The starting design is a nanobody set against a globin from Sphingomonadaceae, with its three binding loops, CDR1, CDR2 and CDR3, lying across a mostly helical surface.

Target sequence: MSEANARIELMEAILVRAADALGDLGAPVMKQFYAKYPQARASFEAHGLGDPGRLEASMIDSTLYCIMYWLERPMEIRLILADQVPHHCETLHVELDWFRGLVHAMIEVLEATIPPEDEEARALCRFIRTGLDESTDQAAATIRRRN

Starting nanobody: DVQLVESGGGLVQAGGSLRVSCAASGRLIRLSPIGWFRQAPGKEREFVAAIRWFQSSTYYADSVKGRFTISRDSAKNTVYLQMNSLKPEDTAVYYCAAIELRVTDDLDDEDEYNYWGQGTQVTVSS

A model of the two together, with the target as the first chain:
Amino acid sequence: MSEANARIELMEAILVRAADALGDLGAPVMKQFYAKYPQARASFEAHGLGDPGRLEASMIDSTLYCIMYWLERPMEIRLILADQVPHHCETLHVELDWFRGLVHAMIEVLEATIPPEDEEARALCRFIRTGLDESTDQAAATIRRRN
Amino acid sequence: DVQLVESGGGLVQAGGSLRVSCAASGRLIRLSPIGWFRQAPGKEREFVAAIRWFQSSTYYADSVKGRFTISRDSAKNTVYLQMNSLKPEDTAVYYCAAIELRVTDDLDDEDEYNYWGQGTQVTVSS
Repeated sequence: MSEANARIELMEAILVRAADALGDLGAPVMKQFYAKYPQARASFEAHGLGDPGRLEASMIDSTLYCIMYWLERPMEIRLILADQVPHHCETLHVELDWFRGLVHAMIEVLEATIPPEDEEARALCRFIRTGLDESTDQAAATIRRRN
Repeated sequence: DVQLVESGGGLVQAGGSLRVSCAASGRLIRLSPIGWFRQAPGKEREFVAAIRWFQSSTYYADSVKGRFTISRDSAKNTVYLQMNSLKPEDTAVYYCAAIELRVTDDLDDEDEYNYWGQGTQVTVSS
């Protein structure tokens, strides 16, 4: 089994353990996110096409995709972020800090379910968070240049 | 490579129940929302229900709400559609489908789905 496949399987195992422990990844991530960004709730209600729960679920899926795909296809995730971050900020009125906040909230929720001694799993979470932060910053720089 | 295999179709009397299953395989399949669609003879394919793997979010067409329940078993990589109070108009080929790994909240739009199973026949007799 390749080292790349082992890391992908580890990330999937982290997600499954967290989901089994929590029953639903979406609710705790959104709770932690809204505690930090309370204005985001009202904004998502205004721009959620009449169903903010569907928007929340889509944002959780998007965050999961970025986390999971970062290991296998980091260039593809960078391209997705370069397209989606400006779109969300300009069209859906999502602040840049809210996008980073969702990624951080997801990673923190996952980390809380990882045994303290499992350094490999914790290191993987840090690696992914760092990569996504850098890619989000690069996408944000594009917004500033356009404005 | 995502593969989807439906099973559990059959003949059932009106008012009865049936459960169909979708066995999913492929790397990263659990990041893909799974939907059920159906197509009756001479009709266009229509949305039935959809589910996300790591969230409690479920979605139903109005015509099946309260009668059908979608659920998942992550250990078996399988999605279920429990169909209760079946009517003759529920007769159709039932397909499971998956969205290629991308962001969307349009889970009831068949054009968002890139992977399709071969279908399983459900026949409801009066």

Numbering runs sequentially along each chain, without an antibody scheme. In CDR1, L28 and L31 rest against target M68. In CDR2, F54 sits among target L15, V16, A19, L25 and L64, while R52 forms a salt bridge with target D61. In CDR3, L101 touches target Y69 and V103 meets target S62 and Y65.

Every structure and binding effect here comes from prediction, not measurement.

## Trial 1

Is the nanobody predicted to be a worse binder after I29->V and S57->Y?

Result: No, it is predicted to bind better, and both swaps carry forward. In CDR1, I29 had no stable contact, whereas V29 nestles against target E12, L15 and V16. In CDR2, S57 only grazed target A57. Tyrosine reaches further, covering target G53, R54 and A57 and hydrogen bonding to D51. Binder R30 also gains a salt bridge to target E72. Either swap could be responsible.

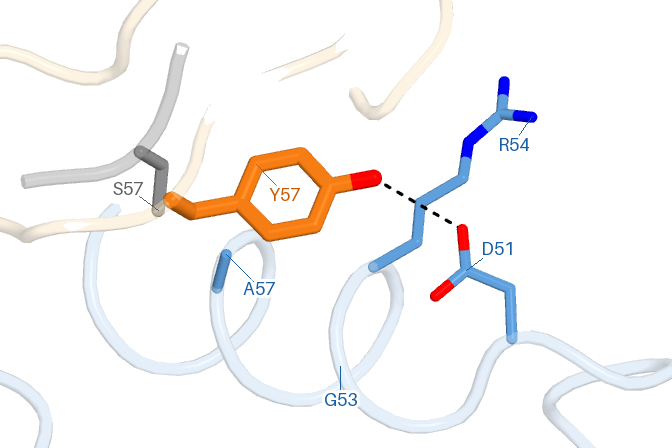
Binder S57->Y, with the old side chain gray, the new one orange, and target D51, G53, R54 and A57 blue. Each close-up shows one of several predicted models, with close polar atoms joined by dashes; only those that persist from model to model count as bonds in the text.

## Trial 2

Should Q55->T with V103->P be considered a gain-of-binding variant?

Result: Yes, it gains predicted binding and becomes the best design so far. T55 in CDR2 gives up glutamine's hydrogen bonds to target A57 and D61 but stays against A57 and I60. In CDR3, V103 touched target S62, and P103 adds Y65. Proline may steady the loop while offering its ring to the tyrosine.

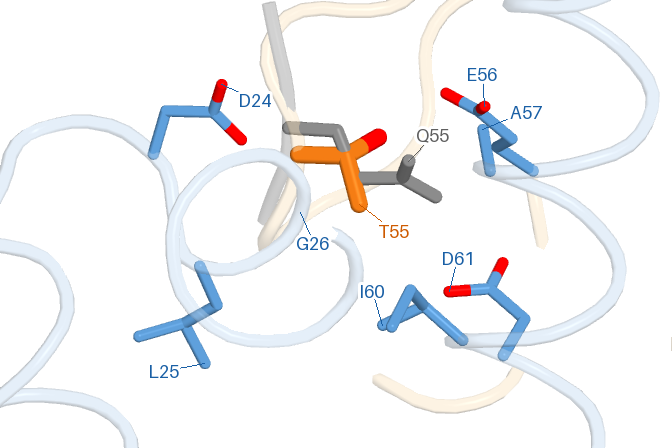
Binder Q55->T near target A57, I60 and D61.

## Trial 3

Do F54->H, D105->Y and N114->D compromise recognition of the target?

Result: Yes, predicted recognition suffers, so the swaps are dropped. H54 keeps the backbone hydrogen bond to target L25 and adds bonds to G26 and D61, but loses phenylalanine's nonpolar contacts with L15, A19, L25 and L64. Y105 trades a backbone bond to target R54 for contact with D61. Position 114 stays off the interface. The whole nanobody shifts, making the cause hard to place.

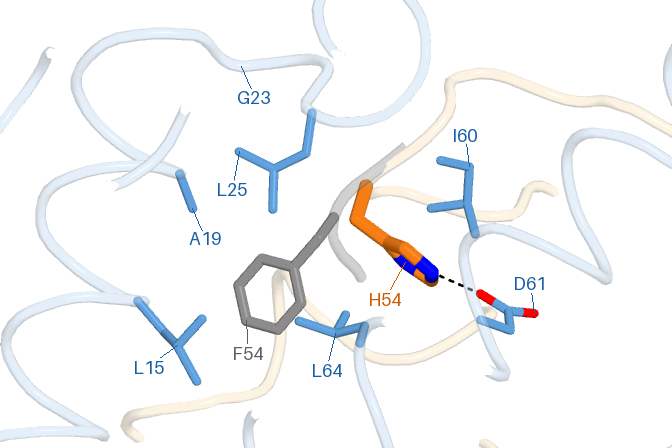
Binder F54->H amid target L15, A19, L25, D61 and L64.

## Trial 4

We need a binder at least as good as the best design so far. Does the variant with R27->K, L31->N and Y57->P clear that bar?

Result: No, it is predicted to fall far short. P57 retains only target A57, losing G53 and R54, and the polar N31 hardly reaches target M68, where leucine rested. Position 27 is marginal either way. Lost packing in both CDR1 and CDR2 is a likely explanation.

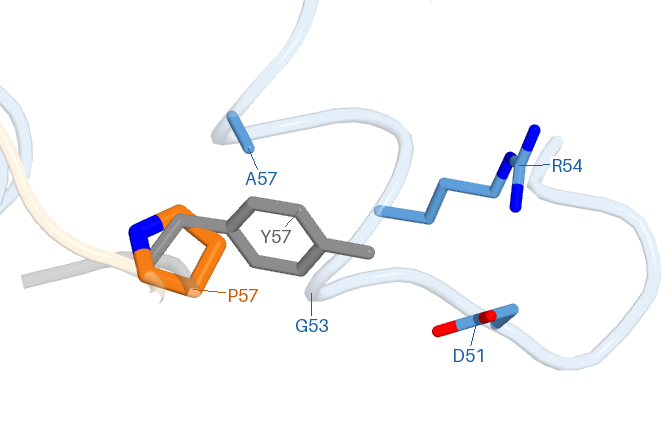
Binder Y57->P beside target D51, G53, R54 and A57.

## Trial 5

Do I34->V, F54->H and L107->P make a worse binder than the best design so far?

Result: No, predicted binding improves, and all three are kept. H54 again gives up phenylalanine's contacts with target L15 and A19, but this time holds L64 along with the backbone bond to L25. Neither V34 nor P107 has a lasting contact, while binder Y59 gains one with target R54. These contacts do not explain the gain, and F54->H has now appeared in both a loss and a win.

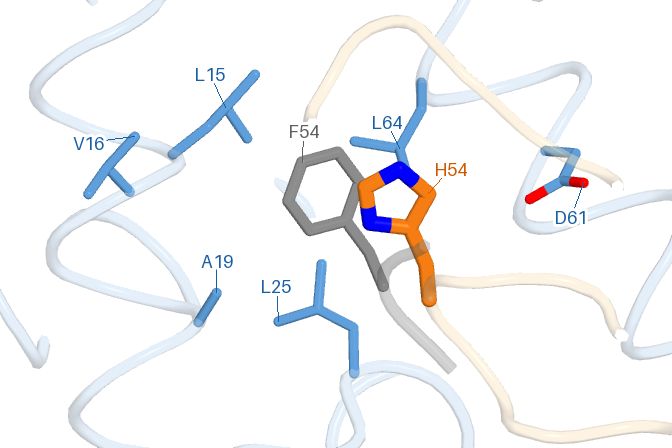
Binder F54->H with target L15, V16, A19, L25 and L64.

## Trial 6

Does combining R27->S, Y57->F and Y59->V give a gain-of-binding variant?

Result: No, it loses binding in the model. F57 still covers target G53, R54 and A57, but has no hydroxyl to bond with D51. The shorter V59 loses target R54, and position 27 remains peripheral. Both tyrosine swaps remove a contact, so either may contribute.

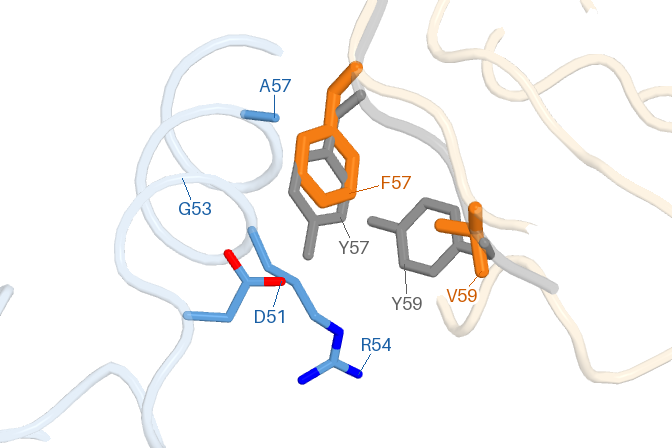
Binder Y57->F and Y59->V near target D51, G53, R54 and A57.

## Trial 7

Is recognition of the target compromised by S32->G, E100->R and D105->Y?

Result: No, predicted recognition improves, making this the best design so far. In CDR3, D105 sat close to target D61, acid against acid. Y105 instead leans on D61 and hydrogen bonds to it. That relief may outweigh the losses: G32 drops serine's bond to target D61, and R100 drops glutamate's links to target Y69 and R73. Binder H54 also gains a backbone bond to target G26. Since D105->Y also featured in trial 3, it does not guarantee a gain.

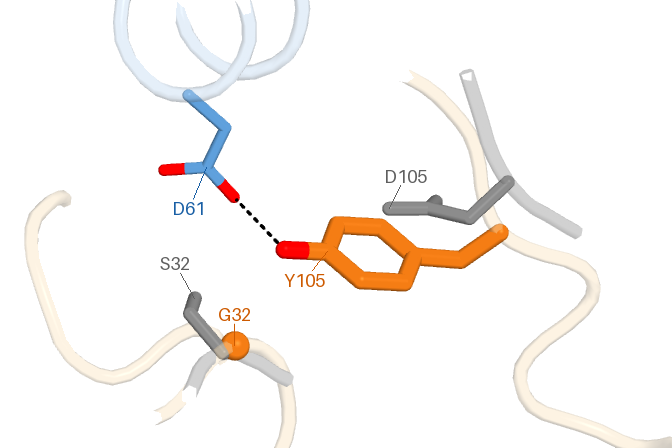
Binder D105->Y and S32->G around target D61.

## Trial 8

Does the variant with T55->L and Y105->H at least match the best design so far?

Result: No, its predicted binding falls short. L55 adds target L25 to threonine's contacts with A57 and I60, but H105 loses tyrosine's hold on target D61. The nanobody shifts, and binder V29 leaves target L15 and V16. The extra contact at 55 apparently cannot offset these losses.

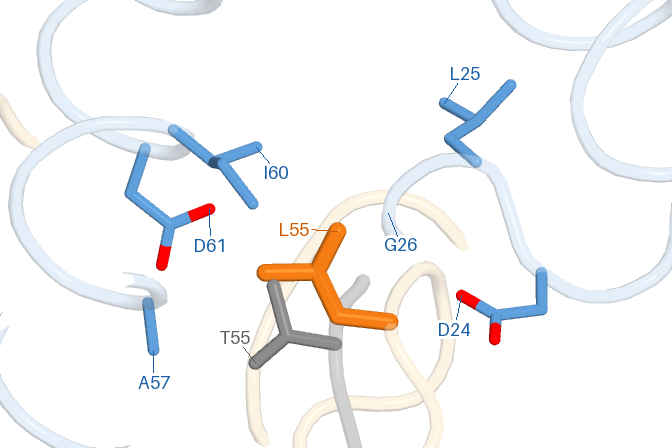
Binder T55->L among target L25, A57, I60 and D61.

## Trial 9

Is the nanobody a worse binder after R30->V, Y57->W and R102->F?

Result: Yes, it is expected to bind worse. R30 in CDR1 bridged target E12 and E72, lay against M68 and hydrogen bonded to Y69. Valine, short and uncharged, only skims M68 and Y69. W57 keeps target G53 and A57 but loses D51 and R54. F102 settles against target Y65, which arginine merely brushed, but that seems too little compensation.

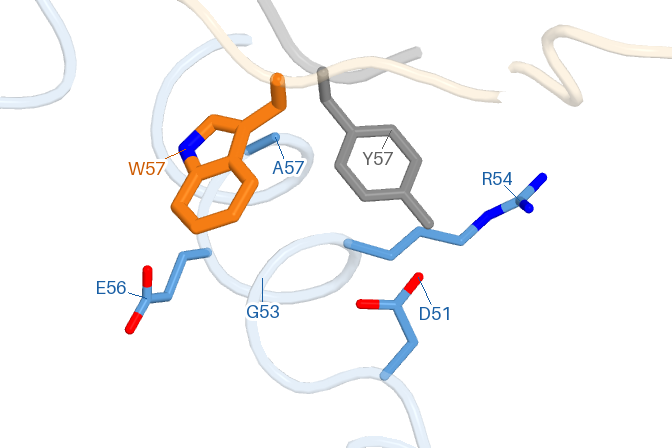
Binder Y57->W alongside target D51, G53, R54 and A57.

## Trial 10

Should S56->D, Y57->F and L101->I together count as a gain-of-binding variant?

Result: No, the prediction is a loss of binding. S56 scarcely met target D24, and D56 now puts a negative charge against that acid. F57 again forfeits the bond to target D51. In CDR3, I101 keeps leucine's contacts with target D61, L64 and M68 but misses Y65. Each swap has a plausible cost.

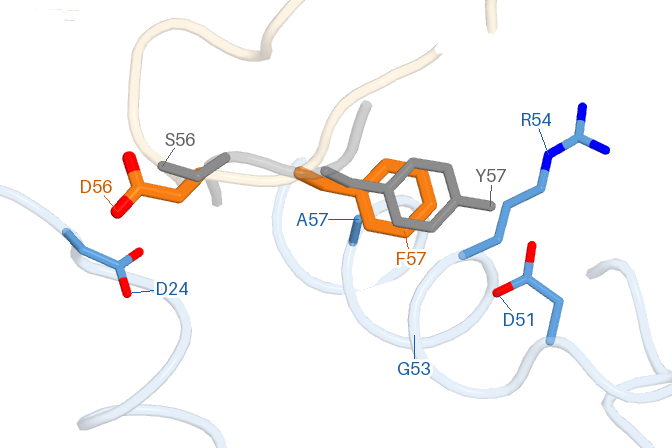
Binder Y57->F and S56->D near target D24, D51, G53, R54 and A57.

## Trial 11

Do R52->G, T104->G and D109->N compromise recognition?

Result: No, predicted recognition is essentially unaffected, and the best design so far stands. G52 loses arginine's salt bridge to target D61 and its contacts with A57. G104 only grazes target S62, and position 109 stays clear. New contacts, including binder Y59 with target R54 and binder R102 with target Y65, may compensate.

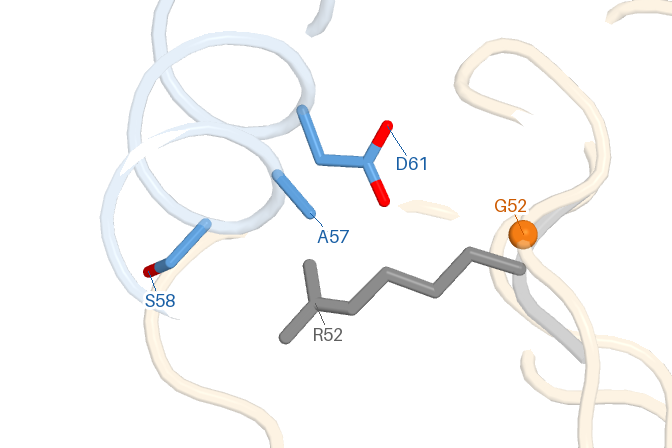
Binder R52->G facing target A57, S58 and D61.

## Trial 12

Does the variant with G32->S and P103->L clear the bar set by the best design so far?

Result: No, it is modelled as far weaker. Position 32 makes no firm contact either way. L103 touches target S62, Y65 and I80 but lacks proline's backbone bond to S62. Meanwhile binder V29 loses target L15 and V16, and binder R30 loses its bridge to target E12. A bulkier, more flexible residue at 103 may unsettle the wider fit, though the serine could contribute too.

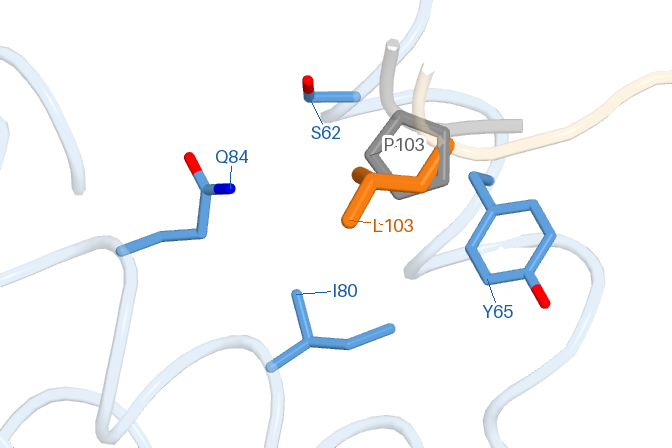
Binder P103->L near target S62, Y65, I80 and Q84.

## Trial 13

Do V29->A, R52->I and Y57->D leave a worse binder than the best design so far?

Result: Yes, predicted binding is much worse. Valine touched target E12, L15, V16 and M68, whereas A29 reaches only L15. D57 retains only target A57 from tyrosine's patch, and I52 cannot form the salt bridge to target D61. Because losing that bridge was tolerated in trial 11, the smaller side chains at 29 and 57 are the likelier causes.

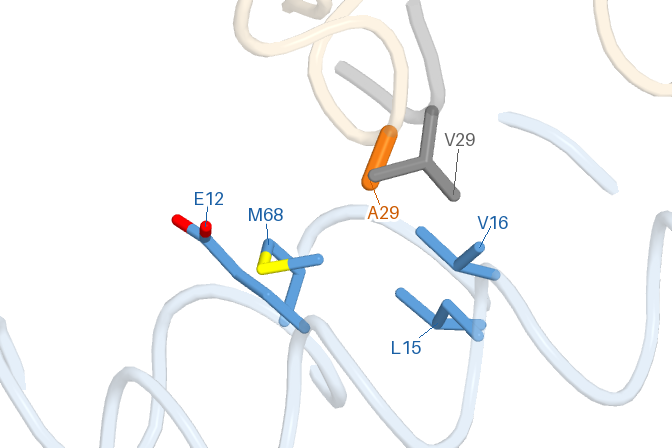
Binder V29->A beside target E12, L15, V16 and M68.

## Trial 14

Is R52->G with N114->D a gain-of-binding variant?

Result: No, the predicted effect is about neutral, and neither swap is kept. Position 114 stays away from the target. G52 again surrenders target A57 and D61, while binder Y59 picks up target R54. This strengthens the inference that R52's salt bridge is dispensable here.

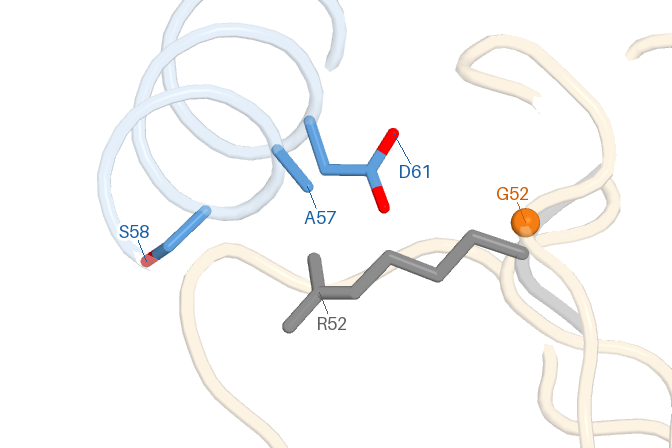
Binder R52->G with target A57, S58 and D61.

## Trial 15

Do T55->S and L101->K compromise recognition of the target?

Result: Yes, computed recognition weakens. Lacking threonine's methyl group, S55 loses target A57 and only brushes I60 and the loop around D24. K101 keeps target L64 and finds Y69, but leaves D61, Y65 and M68. That largely nonpolar patch probably suits leucine better than a charged side chain.

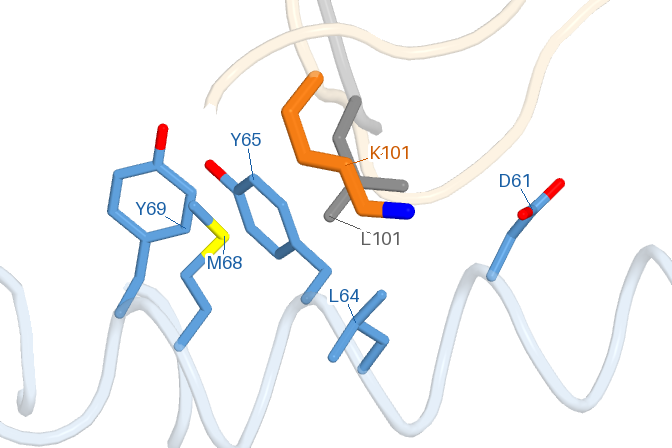
Binder L101->K among target D61, L64, Y65, M68 and Y69.

## Trial 16

Is the variant with R52->H and T55->K at least as good as the best design so far?

Result: Yes, it roughly matches it in the prediction, without replacing it. H52 stays against target A57 and trades the salt bridge to D61 for a hydrogen bond. K55 preserves contact with target A57 and I60, adds G26 and A27, and bridges to E56. The added contacts bring no evident net gain.

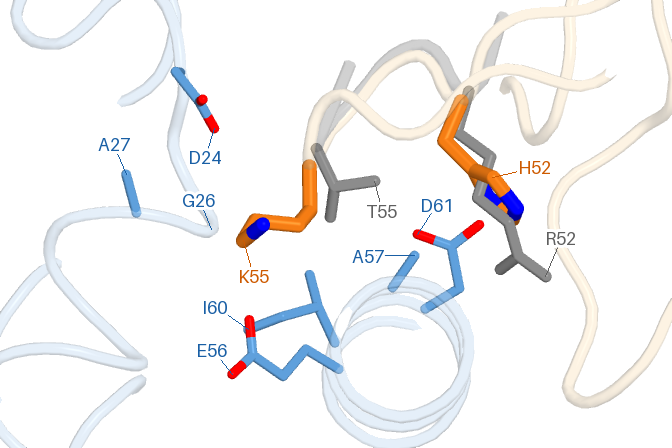
Binder T55->K and R52->H near target G26, A27, E56, A57, I60 and D61.

## Trial 17

Is the nanobody a worse binder after R27->P, S56->V and Y59->F?

Result: Yes, it is predicted to bind worse. R27 forms a salt bridge with target E12 in the best design so far, and proline removes it. V56 presses a nonpolar group against target D24, which serine hardly met, and F59 loses a faint contact with target R54. The missing bridge and the poorly matched valine are both plausible causes.

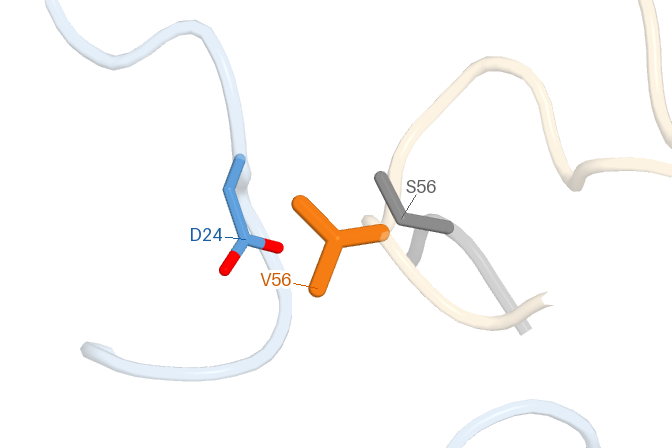
Binder S56->V next to target D24.

## Trial 18

Should R52->K with R102->I be considered a gain-of-binding variant?

Result: No, it loses predicted binding. K52 preserves arginine's bonds to target A57 and D61, and position 102 only skims target Y65 before and after. These local contacts explain little. Elsewhere in CDR2, however, H54 loses its bond to target G26, T55 leaves target A57 and Y57 slips from target D51, suggesting a looser fit.

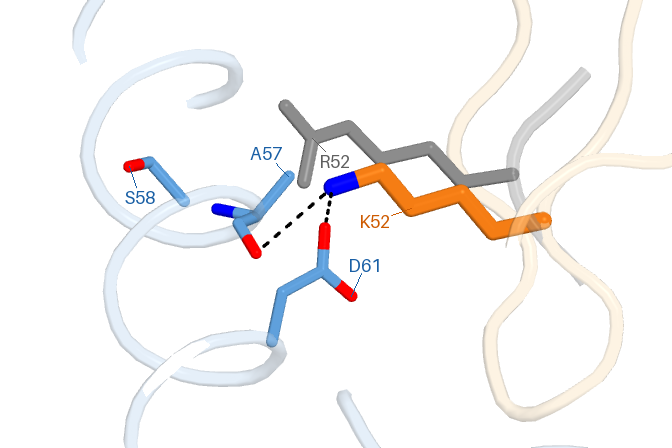
Binder R52->K facing target A57, S58 and D61.

## What this target wants

The overall best is the design from trial 7, predicted to bind far better than the start, with a confidently modelled interface. It carries I29->V, S32->G, I34->V, F54->H, Q55->T, S57->Y, E100->R, V103->P, D105->Y and L107->P.

Final nanobody: DVQLVESGGGLVQAGGSLRVSCAASGRLVRLGPVGWFRQAPGKEREFVAAIRWHTSYTYYADSVKGRFTISRDSAKNTVYLQMNSLKPEDTAVYYCAAIRLRPTYDPDDEDEYNYWGQGTQVTVSS

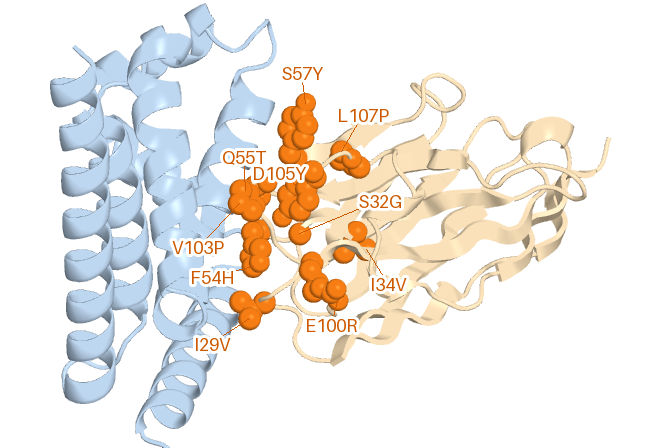
The final complex, with the target pale blue, the binder pale orange and side chains that differ from the start as orange spheres.

Because the swaps came in groups, preferences at single positions remain inferences. In CDR1, the predictions favor valine at 29 against target L15, V16 and M68, flanked by arginines at 27 and 30 that meet the acidic patch of target E12 and E72.

In CDR2, they favor tyrosine at 57, whose ring covers target G53, R54 and A57 while its hydroxyl reaches D51. Every replacement for it came in a variant with weaker predicted binding. Position 54 supplies backbone bonds to target L25 and G26. Position 55 needs to reach target A57 and I60, as threonine and lysine do, while arginine at 52 appears optional.

In CDR3, they favor leucine at 101 against target L64, Y65 and M68, proline at 103 beside target S62 and Y65, and tyrosine at 105 bonding to target D61.

The predictions argue against placing acids next to target D24 or D61, shrinking binder positions 29 or 57, putting a charge at 101, and adding bulk that gains a local contact while pulling CDR1 away from target L15 and V16.